Researcher: The target is a DUF4240 domain-containing protein from Amycolatopsis: MGERFLWRLIATAREQSGPDTLAGVRRLLEEEAAPEVIRFHRELVGVHRRARGWDLLAAFGTLPGAGGIAGFADAISWLVLRGRRDFRRVLADPDELASWAVEPGEIAAAAGLLRAAPERLLPPHDPEEDRRVFEEAIRQALGVAEPAGPPPGEPLQTDRESLRRRYPRLVARYGLAAPDLMPGQR

The starting nanobody, numbered sequentially along its chain, is: QVQLVESGGGSVQAGGSLRLSCAASGNVNSLVIMGWFRQGPGKEREGVASINVRNGSTYYTDSVKGRFTISQDNAKNTIYLQMNSLKPEDTAMYFCAGSPLPIKDVLRAKSYFYWGRGTQVTVSS

Modeller: All structures and binding outcomes here are computed predictions, not assay measurements.

Researcher: The first trial makes L101A and P102K in the binder's CDR3. What happens?

Modeller: It ranks far lower. L101 lies against the target's L122 and A141, and P102 against its P123, but the variant has no reliable placement. Losing hydrophobic bulk or proline's rigidity could be responsible.

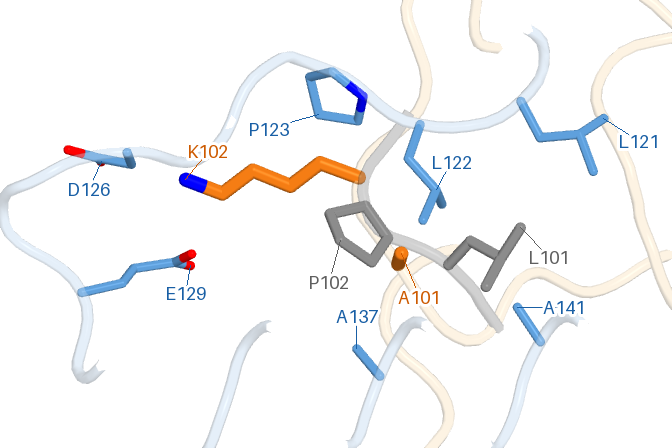
L101A and P102K near target L122, P123 and A141, with old side chains gray, new ones orange and target residues blue. The close-ups each come from a single predicted structure, whose polar contacts are dashed; the text follows the consensus of the predictions, so the two can differ.

Researcher: What about K110V with Y112D, also in CDR3?

Modeller: The pair is predicted to bind much worse, with no dependable pose. K110 touches target E31 and A33, forms a salt bridge and hydrogen bond with E31, and bonds backbone to backbone with A34. Y112 only grazes target A34 and P35. Either edit could be at fault.

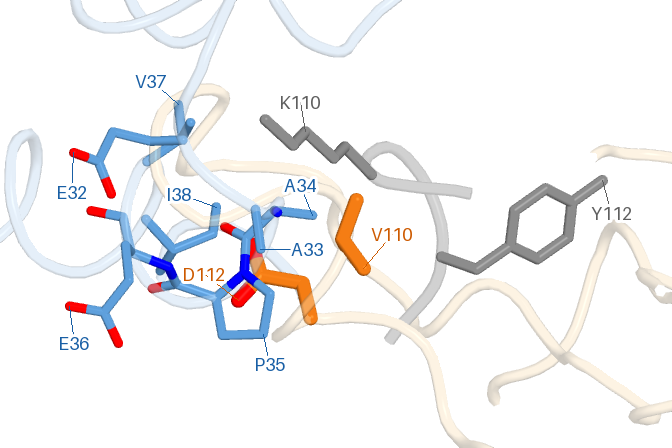
K110V and Y112D overlaid on the earlier pose, near target A33, A34 and P35.

Researcher: And L101E with P102M?

Modeller: The modelled interface deteriorates sharply, and the pose becomes uncertain. Glutamate brings charge to a nonpolar contact with target L122 and A141, plausibly a poor match, though the proline goes too.

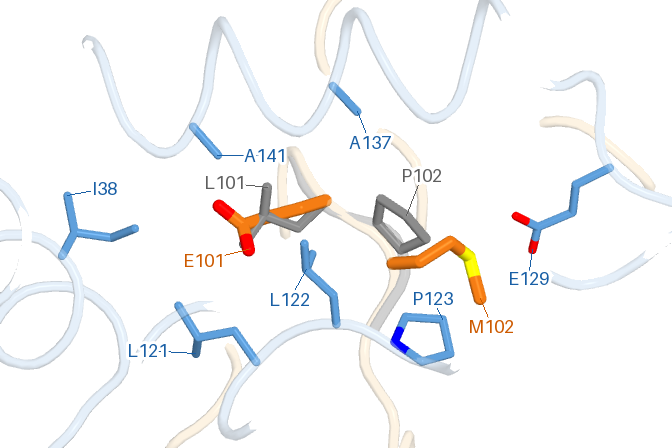
L101E and P102M overlaid on the earlier pose, near target L122, P123 and A141.

Researcher: How does L101M fare alone?

Modeller: It ranks lower, without a trustworthy pose. Methionine is also hydrophobic, so leucine's branched shape may matter against target L122 and A141.

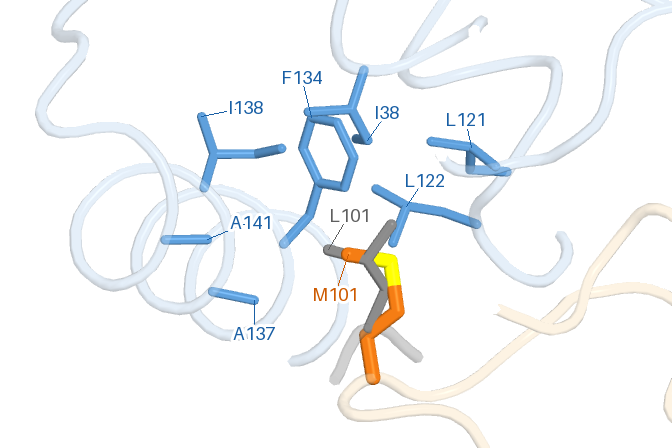
L101M near target L122, F134 and A141.

Researcher: What do P102R and S111G do?

Modeller: They are expected to reduce affinity greatly, and no clear pose emerges. The proline resting on target P123 goes, as does a CDR3 serine that brushes target A34 and R120. Both edits could loosen the loop.

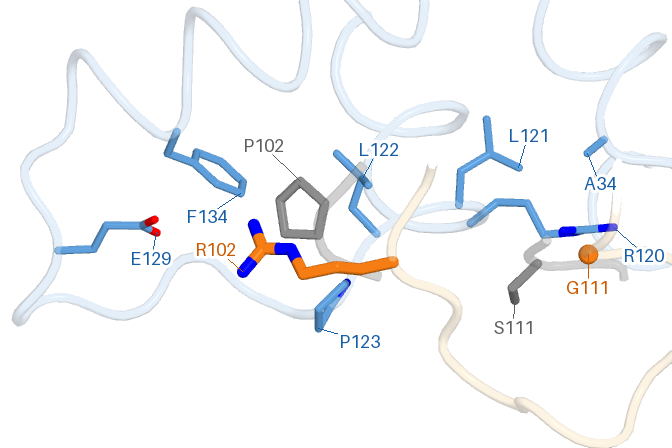
P102R and S111G near target A34, R120 and P123.

Researcher: Suppose S111D comes with N55S, in CDR2?

Modeller: The ranking is essentially unchanged, so the start remains the working design. Position 55 has no consistent target contact either way. D111 gains a salt bridge to target R120, perhaps offset by losses elsewhere: binder R108's hydrogen bond to the E30 backbone, and K110's packing on E31.

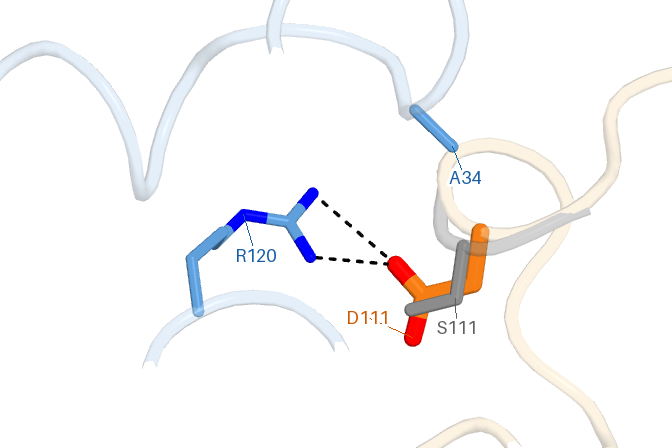
S111D near target A34 and R120.

Researcher: What about L101V with S111G?

Modeller: That ranks much worse and cannot be placed reliably. Valine may be too short to reach target L122 and A141 as leucine does, but glycine's effect is not separated.

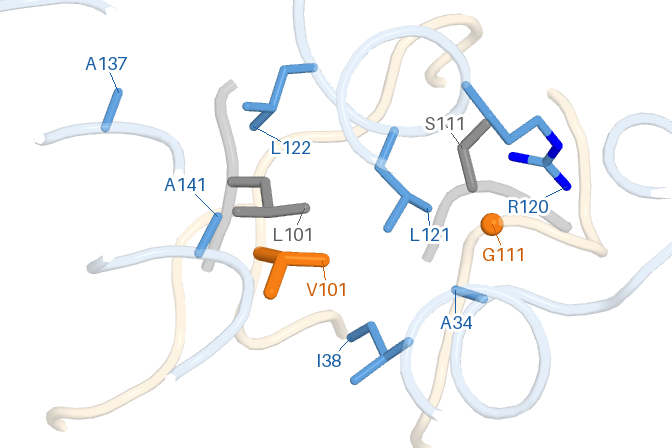
L101V and S111G near target R120, L122 and A141.

Researcher: And P100I, in CDR3, with S111T?

Modeller: This variant is predicted to bind far worse, with no settled pose. P100 has no lasting target contact, and S111 only skims target A34 and R120, so the contacts do not explain it.

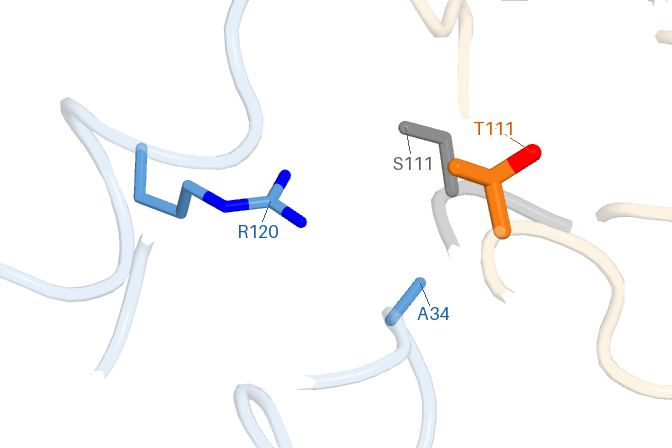
S111T near target A34 and R120.

Researcher: How do L101V and P102A fare?

Modeller: The modelled interface deteriorates severely, leaving the placement uncertain. Both replacements are nonpolar but smaller, and may cover target L122, P123 and A141 too poorly.

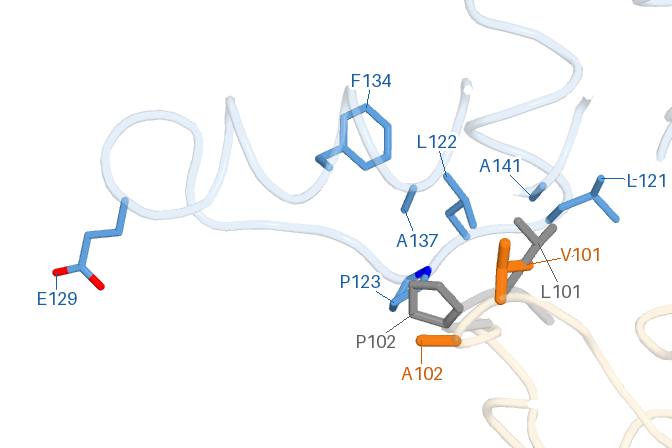
L101V and P102A near target L122, P123 and A141.

Researcher: What if L101A accompanies R108W, in CDR3?

Modeller: It ranks lower, without a convincing pose. Besides shortening L101, it removes R108's salt bridge and hydrogen bond to target E30. Tryptophan would ease R108's like-charge proximity to target R120, but neither edit can be judged separately.

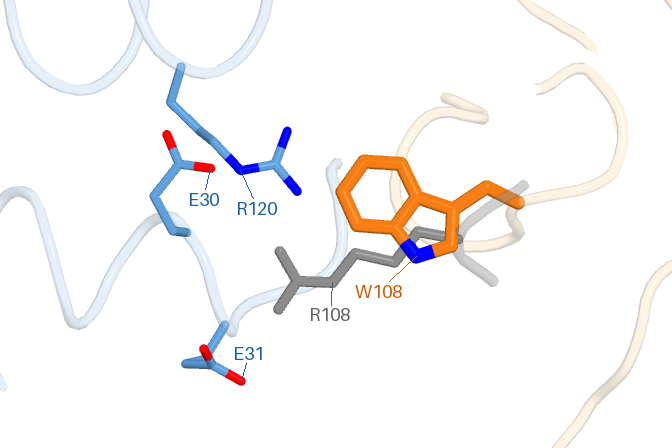
R108W near target E30, E31 and R120.

Researcher: What does K110L do alone?

Modeller: It is expected to enhance affinity greatly, and becomes the working design. Leucine gives up the salt bridge and hydrogen bond to target E31, yet still sits against E31 and A33 and keeps the backbone bond to A34. Nonpolar packing seems worth more than charge here, since exposed salt bridges compete with water. The earlier valine may have had an unsuitable shape, or suffered from Y112D.

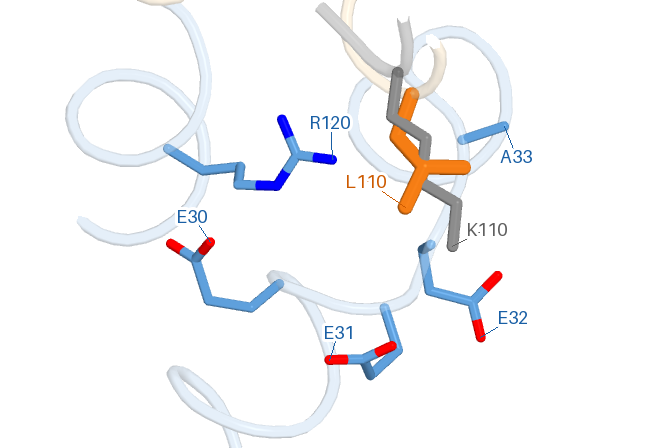
K110L near target E31, E32 and A33.

Researcher: And S111D on that background?

Modeller: It ranks worse and is dropped. Aspartate again pairs with target R120, and binder L101 gains contact with A137, but binder K104 stops resting on P123. The new charge pair may not repay that rearrangement.

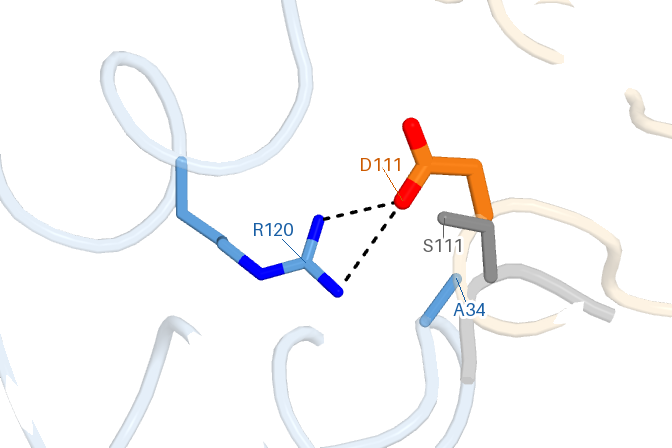
S111D beside target A34 and R120.

Researcher: What about P100F with D105H, both in CDR3?

Modeller: The modelled interface improves, and both edits join the working design. Where proline had no regular contact, F100 nestles against target I38, A137, I138, A141 and L142, a hydrophobic helical patch suited to an aromatic ring. H105 loses aspartate's faint contact with target R120. Binder L101 trades A141 for F134, and binder F113 trades A34 for L142. The ring is the likelier cause, though it is not isolated.

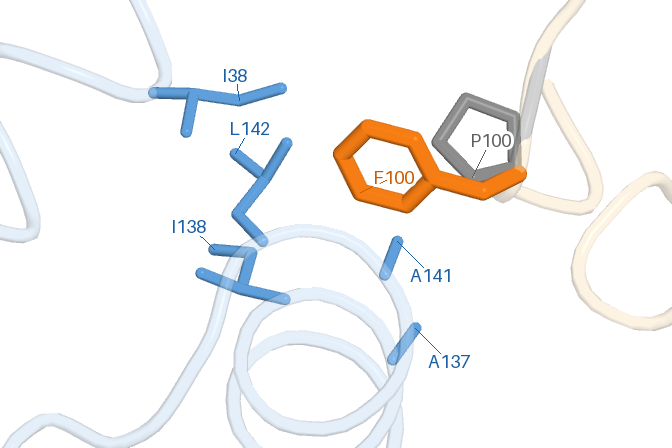
P100F near target I38, A137, I138, A141 and L142, with the old binder overlaid on the new pose.

Researcher: How do P102M and S111V fare?

Modeller: They rank far lower, with no reliable pose. In the working design, P102 now leans on target L122, while S111 lightly touches A34, R120 and L121. Hydrophobic replacements do not suffice, perhaps because proline holds the loop's shape.

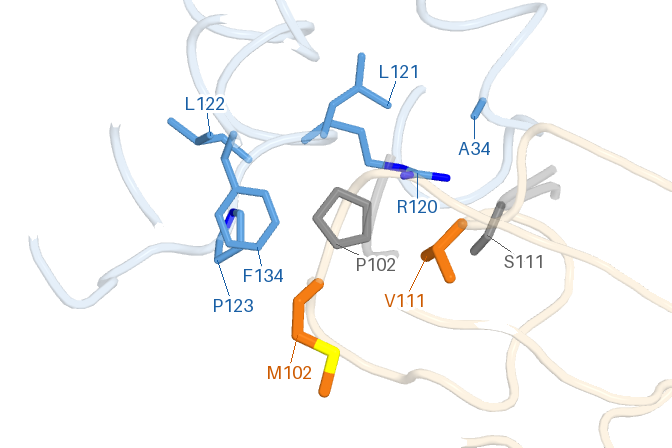
P102M and S111V near target R120, L121 and L122.

Researcher: And S111D with F113Y, in CDR3?

Modeller: This is predicted to bind better, and both edits are carried forward. D111 forms the salt bridge with target R120 and also lies against L121. Y113 keeps phenylalanine's contacts with target P35, I38 and L142. Binder L101 adds I38, and binder K104 adds L121. Given aspartate's earlier results, the gain may depend on tyrosine or on the changed background.

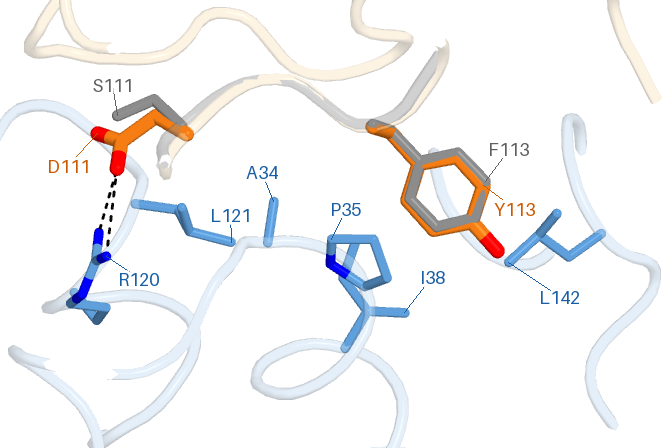
S111D and F113Y near target P35, I38, R120, L121 and L142.

Researcher: What about P102N with Y112F?

Modeller: The variant ranks much worse, and its pose is uncertain. Polar asparagine replaces the proline on target L122, while position 112, only marginally touching target A34 and P35, loses a hydroxyl. Proline's loss is the likelier cause, but this remains an inference.

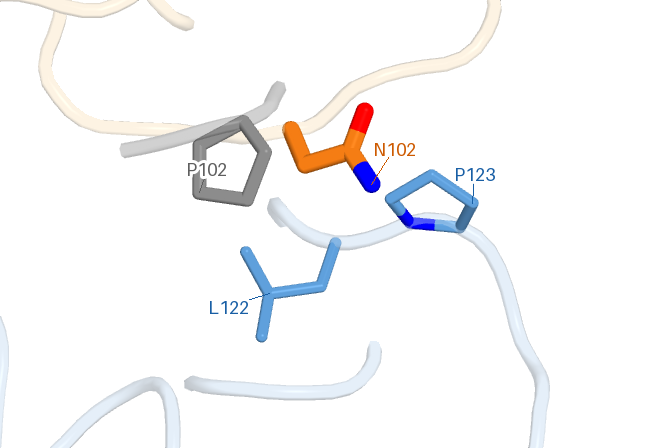
P102N overlaid on the earlier pose, near target L122 and P123.

Researcher: Which design is best overall?

Modeller: The one carrying P100F, D105H, K110L, S111D and F113Y. It ranks far higher than the start and has a confidently predicted interface: QVQLVESGGGSVQAGGSLRLSCAASGNVNSLVIMGWFRQGPGKEREGVASINVRNGSTYYTDSVKGRFTISQDNAKNTIYLQMNSLKPEDTAMYFCAGSFLPIKHVLRALDYYYWGRGTQVTVSS

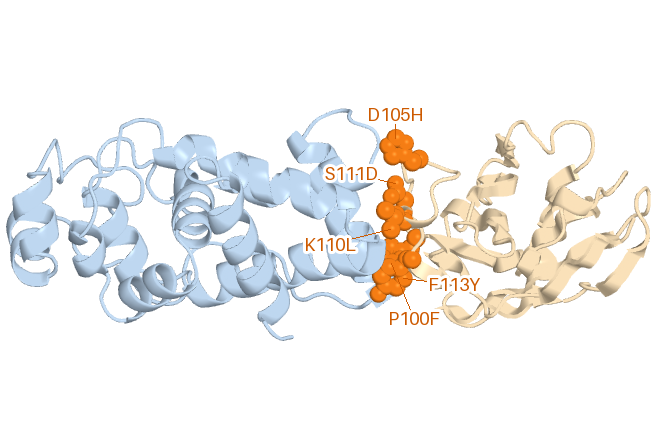
The final complex, with target pale blue, binder pale orange and side chains that differ from the start as orange spheres.

Researcher: What does this target want from a binder?

Modeller: The predictions favor a hydrophobic CDR3 core. Aromatic F100 covers the target's patch of I38, A137, I138, A141 and L142, and aromatic Y113 covers P35, I38 and L142. L101 fits against target I38, L121, L122 and F134, with P102 on L122. At binder position 110, leucine is preferred to lysine, packing on target A33 and bonding to the A34 backbone.

Polar contacts surround that core. Binder K104 bonds to the backbones of target E119 and L121, R108 pairs with target E30, and D111 with target R120. In CDR1, N27 bonds to the target's Q140 backbone and S30 touches A141.

The predictions discourage replacing binder L101, even with methionine. Every variant that changes P102 or Y112 also ranks far lower, though always with a second edit. Avoid assuming that a salt bridge helps: removing one gives a large predicted gain, while adding one accompanies a gain in only one setting.